Shaping a nanobody against an archaeal acylphosphatase

This site on an archaeal acylphosphatase poses a mixed chemical problem. Its helices place greasy side chains beside charged and polar ones, and an adjoining loop offers an acidic group and exposed backbone. A binder has to cover the greasy parts while finding partners for the polar groups it buries. Every structure and outcome here is a computer prediction, with nothing measured at the bench.

Target sequence: MPAVKITVHGIVQGVGYRALVAEIAKQFGIKGYIENMPDGSVEILAIGKKSKIEEFLKLINVDTKHGPQVHKIDSHAEEETDSYDTFEIS

Starting nanobody: QVQLQESGGGLVQAGGSLRLSCTYSGQIRSIVILGWFRQAPGKERETVATILVSSGNIQYADAVKGRFTISRDNAKDTVYLEMNSLKPEDTAVYYCASLSRLPSGRMRLNWGQGTQVTVSS

Here is the predicted structure of the unmutated complex.
Amino acid sequence: MPAVKITVHGIVQGVGYRALVAEIAKQFGIKGYIENMPDGSVEILAIGKKSKIEEFLKLINVDTKHGPQVHKIDSHAEEETDSYDTFEIS
Amino acid sequence: QVQLQESGGGLVQAGGSLRLSCTYSGQIRSIVILGWFRQAPGKERETVATILVSSGNIQYADAVKGRFTISRDNAKDTVYLEMNSLKPEDTAVYYCASLSRLPSGRMRLNWGQGTQVTVSS
Repeated sequence: MPAVKITVHGIVQGVGYRALVAEIAKQFGIKGYIENMPDGSVEILAIGKKSKIEEFLKLINVDTKHGPQVHKIDSHAEEETDSYDTFEIS
Repeated sequence: QVQLQESGGGLVQAGGSLRLSCTYSGQIRSIVILGWFRQAPGKERETVATILVSSGNIQYADAVKGRFTISRDNAKDTVYLEMNSLKPEDTAVYYCASLSRLPSGRMRLNWGQGTQVTVSS
């Protein structure tokens, strides 16, 4: 399965962002994980069909004044994998 | 914008039941995902149950599967959470939420004000 590593910058920790992203992932059949990083960003491994990952990237670009606010999303392809059978919050 | 208003929270004994309601209004055709989240004191907000509007597909958190049911009444612009077999660990503020598409193509997460559910042992 195609895999993409994603780094999300912004107001994205402690604001319910990981829970939201996990739900989007489950609804769109994306496997992998989401993790808070020490620098305040969020790291996501997204595994799924390329078209589903592309839609996922659009859906996680959230702009909310009193909650998650994404300022920047960086992504790069990873080696294909089937290492995850769910989407995990870690 | 999408506005959300929850109701139905309260104090209930363990093993009991509650039904939460959430009326949504405004730009409701922009809603992509509609559902319920909860937040206990000192914990991060977590997903309870969601509906993907386009397909009607429903997802539940593992902790609530078999006990909670999400449903939607399109005629009333209302989403429900039927909670059965309640446990003290279900104690939290429950939030109705929508993930909506903005004209810019970005997404907006909208929350209600929350409704307290307290499950006594």

Numbering runs sequentially along each chain, without an antibody scheme. Mutations are always in the nanobody, and each mutant is made from and compared with the baseline, the best design so far.

Problem: What does I33L/L52R, in the binding loops CDR1 and CDR2, do?

Solution: It is predicted to strengthen binding. Where I33 touched only target I24, L33 also reaches Q27 and F28. R52 keeps the leucine's contact with target F28 and adds a hydrogen bond to the backbone of Q27. Either mutation could be responsible, and both enter the baseline.

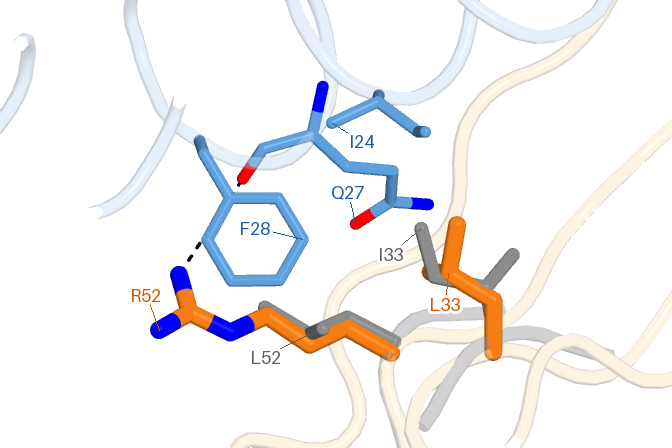
I33L/L52R near target I24, Q27 and F28, with old side chains gray, new ones orange and target residues blue. Throughout, dashed lines are the polar contacts of just the one model drawn; only those that persist from model to model count as bonds in the text.

Problem: How does R106P fare in CDR3?

Solution: Predicted binding stays about the same. The arginine formed a salt bridge with target D63 and hydrogen bonds to N61 and the backbone of V62 and V70. Proline simply rests against N61 and D63, while binder L109 gains a backbone hydrogen bond with D63, which may compensate. The baseline stands.

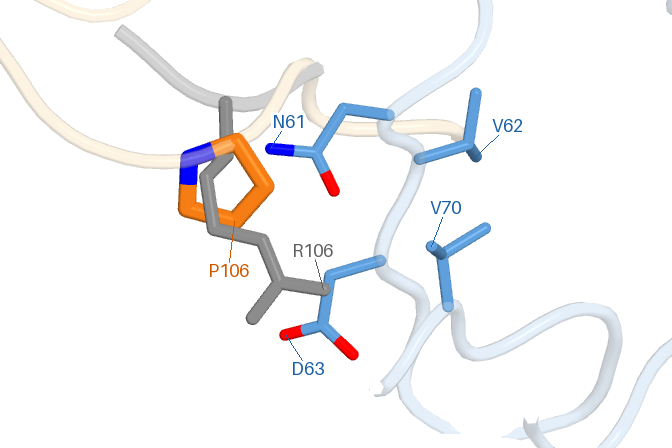
R106P with target N61, V62, D63 and V70.

Problem: What follows from V53P in CDR2?

Solution: The modelled interface is about as good as before. Neither valine nor proline makes lasting contact with the target, which probably explains the indifference. V53 stays.

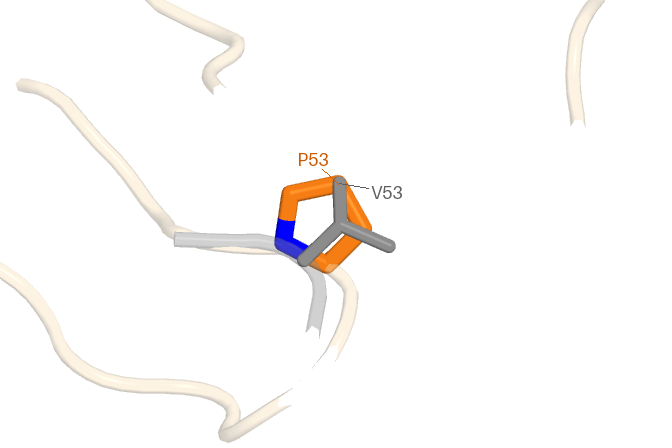
V53P, with no target residue close enough to draw.

Problem: What is the effect of S100A in CDR3?

Solution: The prediction is essentially unchanged. Serine has no steady partner on the target, so removing its hydroxyl breaks nothing at the interface, and alanine adds nothing. S100 remains.

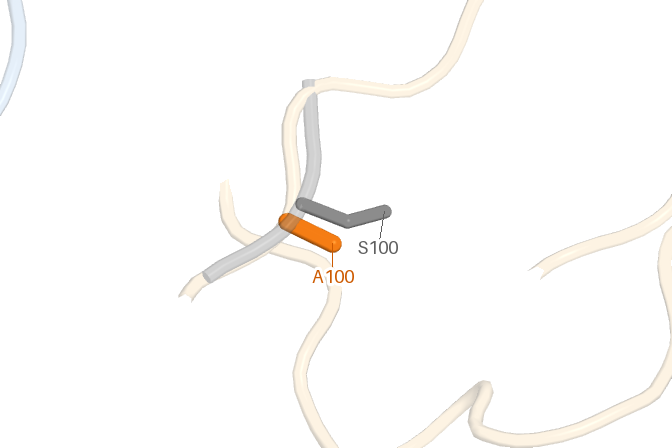
S100A, with no target residue near enough to show.

Problem: How does Q59Y/R106L, spanning CDR2 and CDR3, compare?

Solution: It is a far poorer predicted binder and is dropped. Q59 lay against target K26 and Q27, whereas Y59 lies against E23 and K26 and hydrogen-bonds to the lysine. L106 gives up the arginine's polar bonds to the target loop. Since proline lost those harmlessly, the bulky tyrosine is a suspect, though leucine may not shape the loop as proline does.

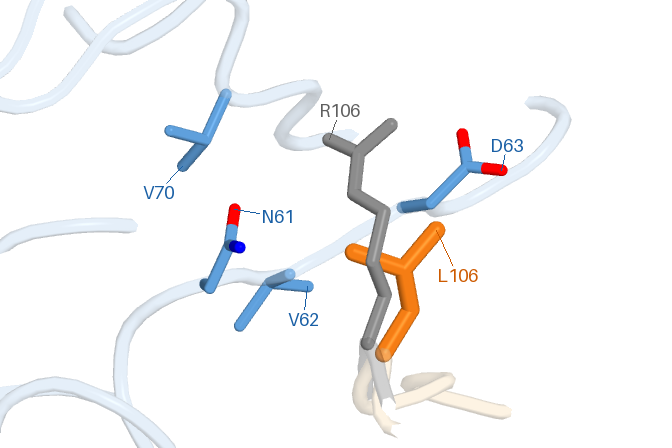
R106L with target N61, V62, D63 and V70.

Problem: What happens when R52E reverses a charge in CDR2?

Solution: The modelled interface deteriorates. Glutamate still touches target F28, but the hydrogen bond to the Q27 backbone disappears, as does binder L33's contact with F28. A likely reason is that arginine can donate a hydrogen bond to a backbone carbonyl and a carboxylate cannot. R52 is kept.

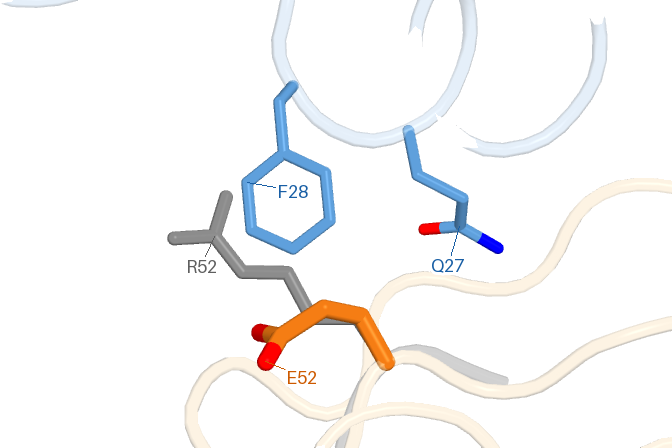
R52E with target Q27 and F28.

Problem: What comes of shortening a CDR2 side chain with Q59N?

Solution: The mutant is a better predicted binder and becomes the baseline. Asparagine stays against target Q27 but exchanges contact with K26 for a hydrogen bond to E23. The shorter amide seems well placed for that carboxylate, enough to outweigh binder L33 slipping off target I24 and F28.

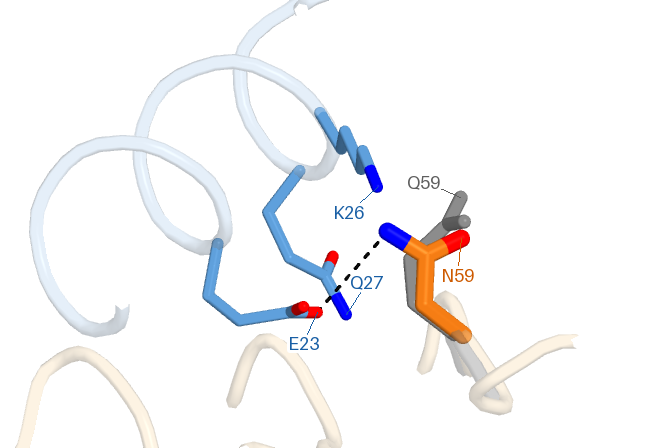
Q59N with target E23, K26 and Q27.

Problem: How does R106P behave with N59 present?

Solution: Again, predicted binding holds level. Proline trades the arginine's polar bonds for packing on target N61, V62 and D63. Binder L109 gains a backbone hydrogen bond with D63, and binder R101 a salt bridge with target E55, but binder R108 loses its bond to the D63 backbone. The exchanges appear to cancel, and the baseline stays.

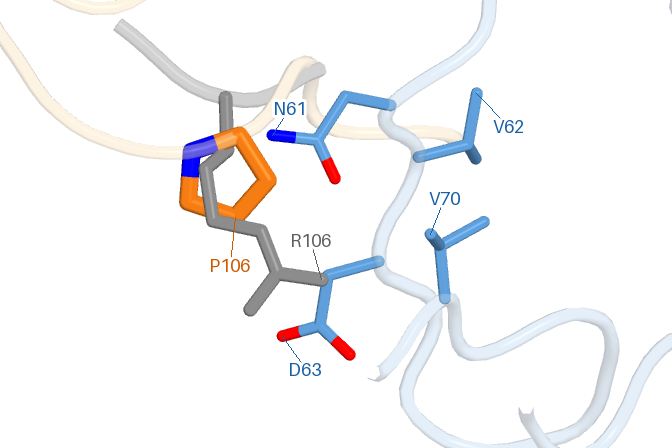
R106P beside target N61, V62, D63 and V70.

Problem: What does swapping a hydroxyl for a methyl do in the CDR2 mutation T50V?

Solution: It makes no clear difference to the prediction and is not adopted. Threonine's side-chain hydrogen bonds to target E23 and Q27 go, while packing on E23 and a backbone bond to Q27 persist. Shape may matter more here than the hydroxyl.

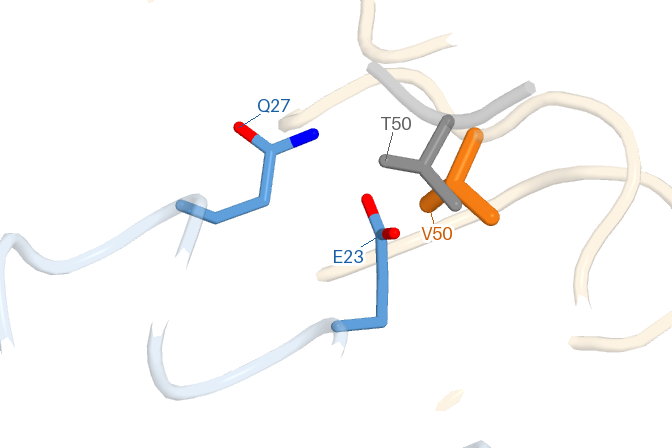
T50V with target E23 and Q27.

Problem: Where does N57D/R101L, in CDR2 and CDR3, lead?

Solution: The pair is predicted to weaken binding and is discarded. D57 keeps the backbone hydrogen bond to target Q27 but loses the one from asparagine's side chain. R101 only grazed target L59, and leucine finds no steady partner. The lost bond or the more negative charge could be responsible.

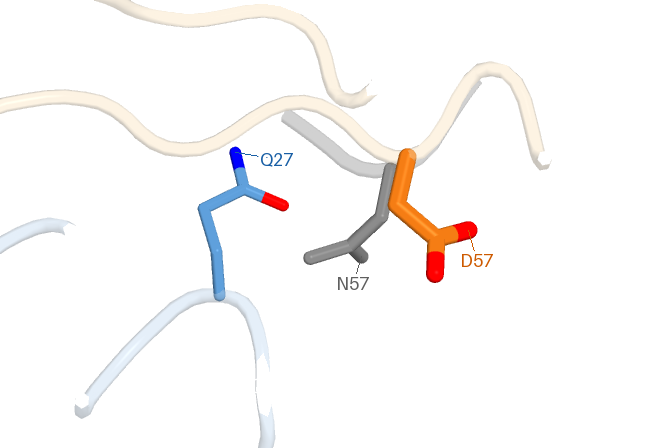
N57D with target Q27.

Problem: What results from I58G/L99F/R108K, across CDR2 and CDR3?

Solution: Predicted binding weakens sharply, with no reliable pose, so the baseline holds. Beforehand, I58 brushed target Q27, L99 sat against L20 and I24, and R108 formed a salt bridge with D63. Glycine may loosen the backbone or phenylalanine may crowd the helix, but no new contacts can be read.

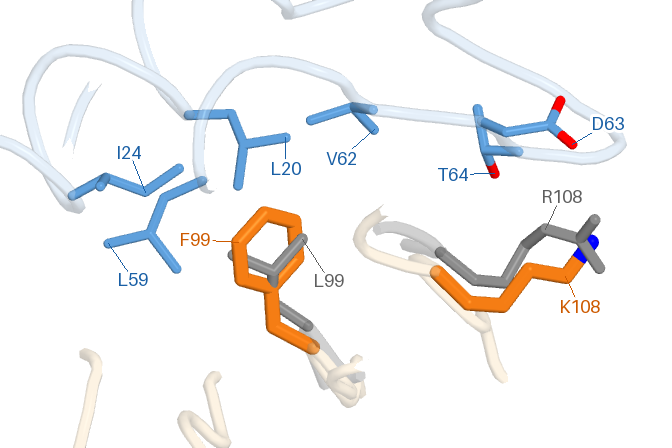
L99F and R108K with target L20, I24, L59, V62, D63 and T64.

Problem: How do the CDR3 rings of L99Y/L109H fare?

Solution: The modelled interface deteriorates greatly, and the mutant is set aside. Y99 keeps the contacts with target L20 and I24 and reaches V62 and the L59 backbone. H109 still touches target L20 but loses leucine's packing on T64 and P68. The nanobody shifts, breaking bonds from its E44 to target R18 and its N59 to target E23. The rings probably fit poorly where the leucines sat.

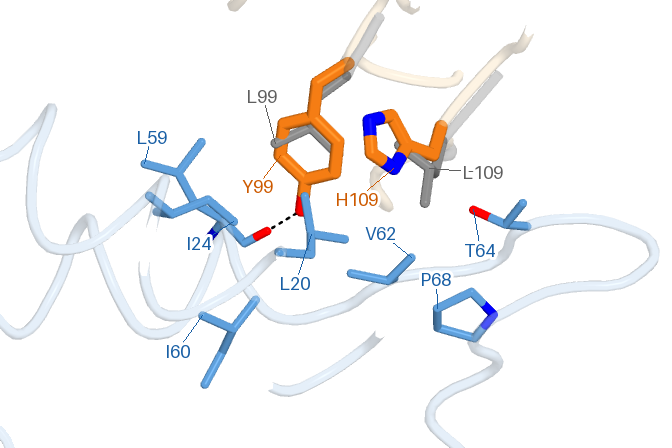
L99Y/L109H with target L20, I24, L59, I60, V62, T64 and P68.

Problem: What does S55D/L102R/R106P, in CDR2 and CDR3, bring?

Solution: The modelled interface improves, and all three mutations join the baseline. Position 55 has no steady target contact before or after. L102 only skimmed target D63, but R102 forms a salt bridge with it, while P106 packs on N61, V62 and D63. Proline alone was neutral, so R102 plausibly helps by replacing the bridge that R106 made, though it is never tested alone.

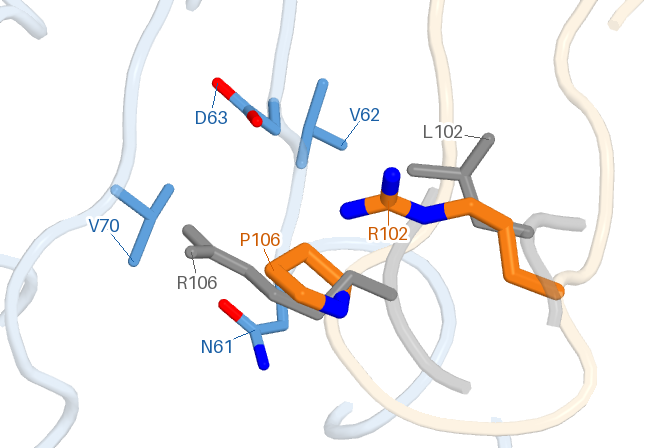
R106P and L102R with target N61, V62, D63 and V70.

Problem: What happens when R108Q removes a CDR3 charge?

Solution: Predicted binding is much the same, and R108 stays. The arginine packed against target D63 and formed a salt bridge, whereas glutamine hardly reaches it. With binder R102 also paired to that aspartate, this bridge may be dispensable.

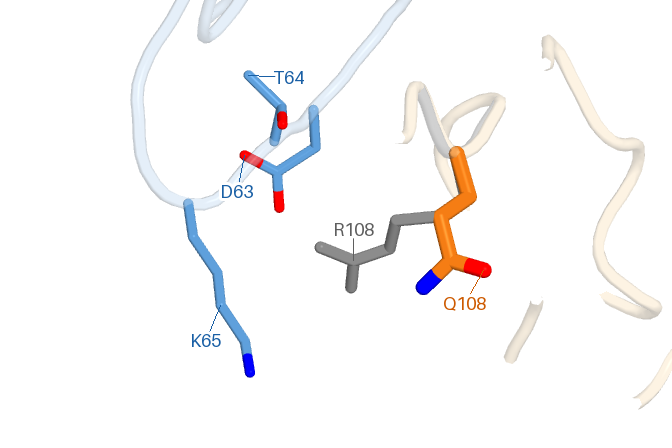
R108Q with target D63, T64 and K65.

Problem: How does L33N/N57E/R108Y, touching every CDR, compare?

Solution: It is a much poorer predicted binder, lacking a trustworthy pose, and is rejected. L33 and N57 both met target Q27, and R108 paired with D63. Since R108Q was tolerated, losing that salt bridge is unlikely to be the whole explanation.

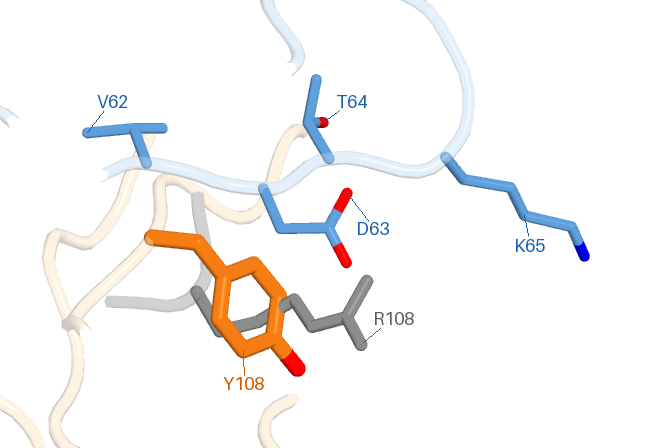
R108Y, laid onto the baseline pose, with target V62, D63, T64 and K65.

Problem: What does restoring starting residues with R52L/N59Q/P106R do?

Solution: It is predicted to weaken binding greatly, so the baseline stands. L52 loses the hydrogen bond to the target Q27 backbone, and Q59 leaves target E23 for K26 and Q27. R106 regains its hydrogen bonds to the target loop, but these evidently cannot offset the losses.

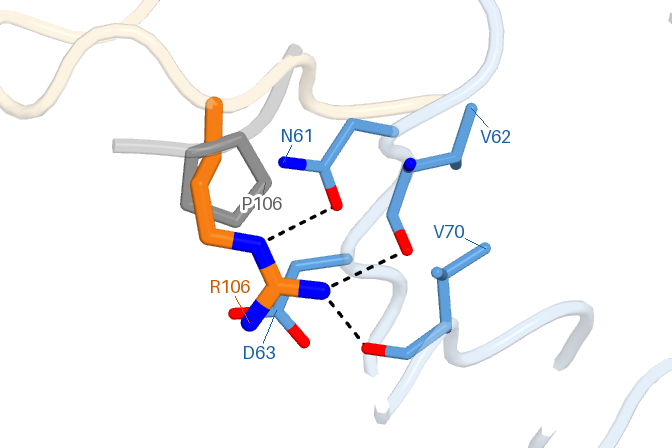
P106R with target N61, V62, D63 and V70.

Problem: What is the outcome of R52E/L99T, in CDR2 and CDR3?

Solution: Predicted binding falls steeply, no dependable pose emerges, and neither mutation is kept. R52E was already unfavorable alone. Threonine, smaller and more polar than leucine, may add to the damage by covering target I24 less well.

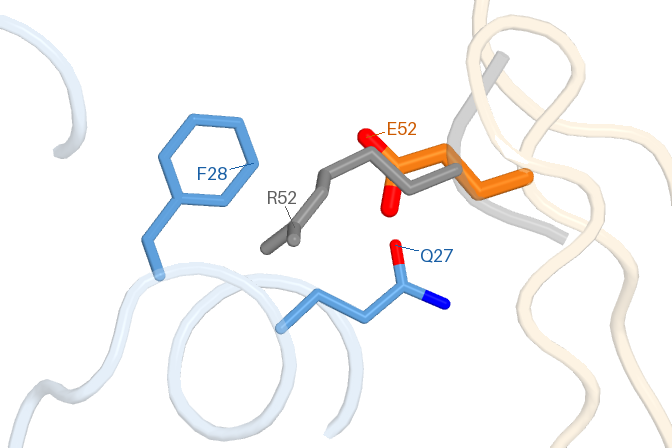
R52E beside target Q27 and F28.

Problem: What does R52L do by itself?

Solution: The modelled interface deteriorates markedly, and R52 stays. Leucine still meets target F28 but cannot hydrogen-bond to the Q27 backbone. Binder T50 also loses its backbone bond to Q27, and binder N59 its packing on target E23. The arginine therefore appears to steady CDR2 along the helix.

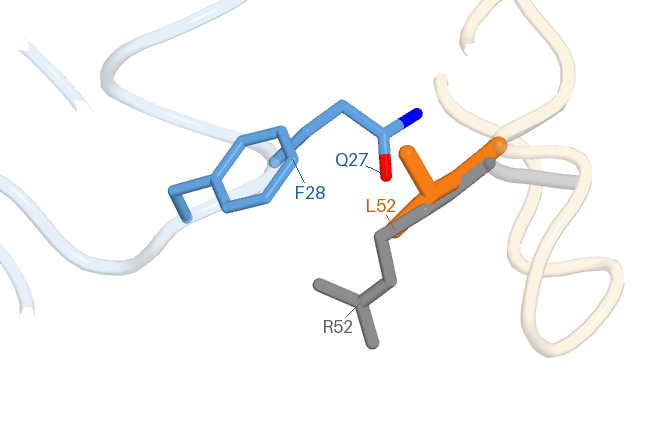
R52L with target Q27 and F28.

Problem: How does R52Y/L99K/R108Q, in CDR2 and CDR3, fare?

Solution: This mutant is a far poorer predicted binder with no credible pose, and it is not kept. R108Q was neutral alone, which points toward replacing the arginine that bonds to target Q27, putting a charge beside greasy target I24, or both.

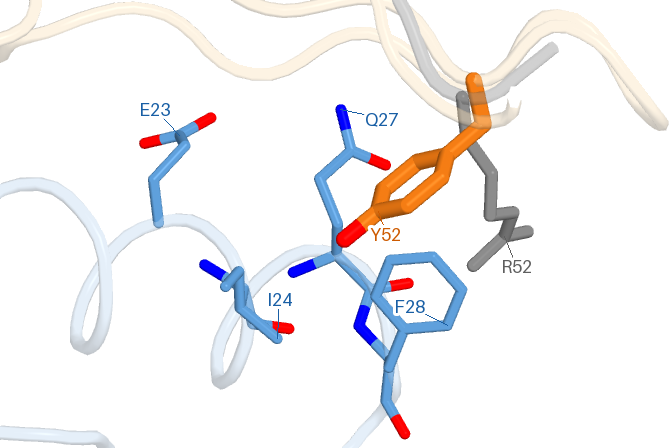
R52Y, laid onto the baseline pose, with target E23, I24, Q27 and F28.

The best design overall carries I33L/L52R/S55D/Q59N/L102R/R106P. It is a far better predicted binder than the start, with a confidently modelled interface.

Final nanobody: QVQLQESGGGLVQAGGSLRLSCTYSGQIRSIVLLGWFRQAPGKERETVATIRVSDGNINYADAVKGRFTISRDNAKDTVYLEMNSLKPEDTAVYYCASLSRRPSGPMRLNWGQGTQVTVSS

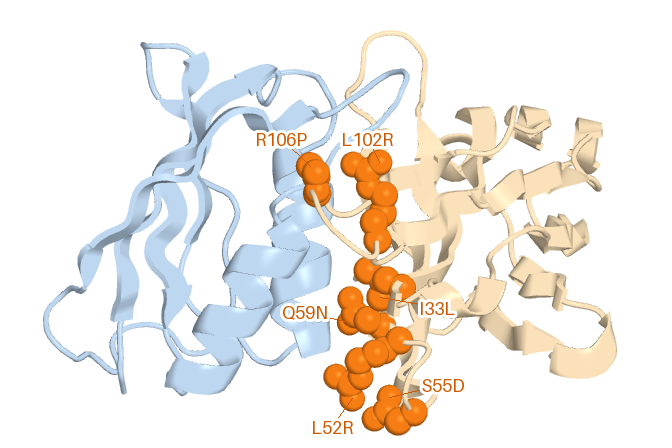
The final complex, with the target pale blue, the nanobody pale orange and mutated side chains as orange spheres.

Along the target helix, the predictions favor arginine at binder position 52, bonding to the Q27 backbone while covering F28, and asparagine at 59, reaching E23. These have the clearest support from single mutations. Binder N57 also bonds to target Q27, and position 50 accepts threonine or valine. Leucines at 99 and 109 suit the greasy target I24 and L20, although they are only ever replaced alongside other mutations.

At the target loop, the predictions favor backbone pairing through binder M107 and L109, with a positive charge near target D63, as in R102 combined with P106. The charge at 108 seems optional. Avoid leucine or glutamate at 52, and be wary of rings at 59, 99 or 109, polar residues at 99 and acids at 57.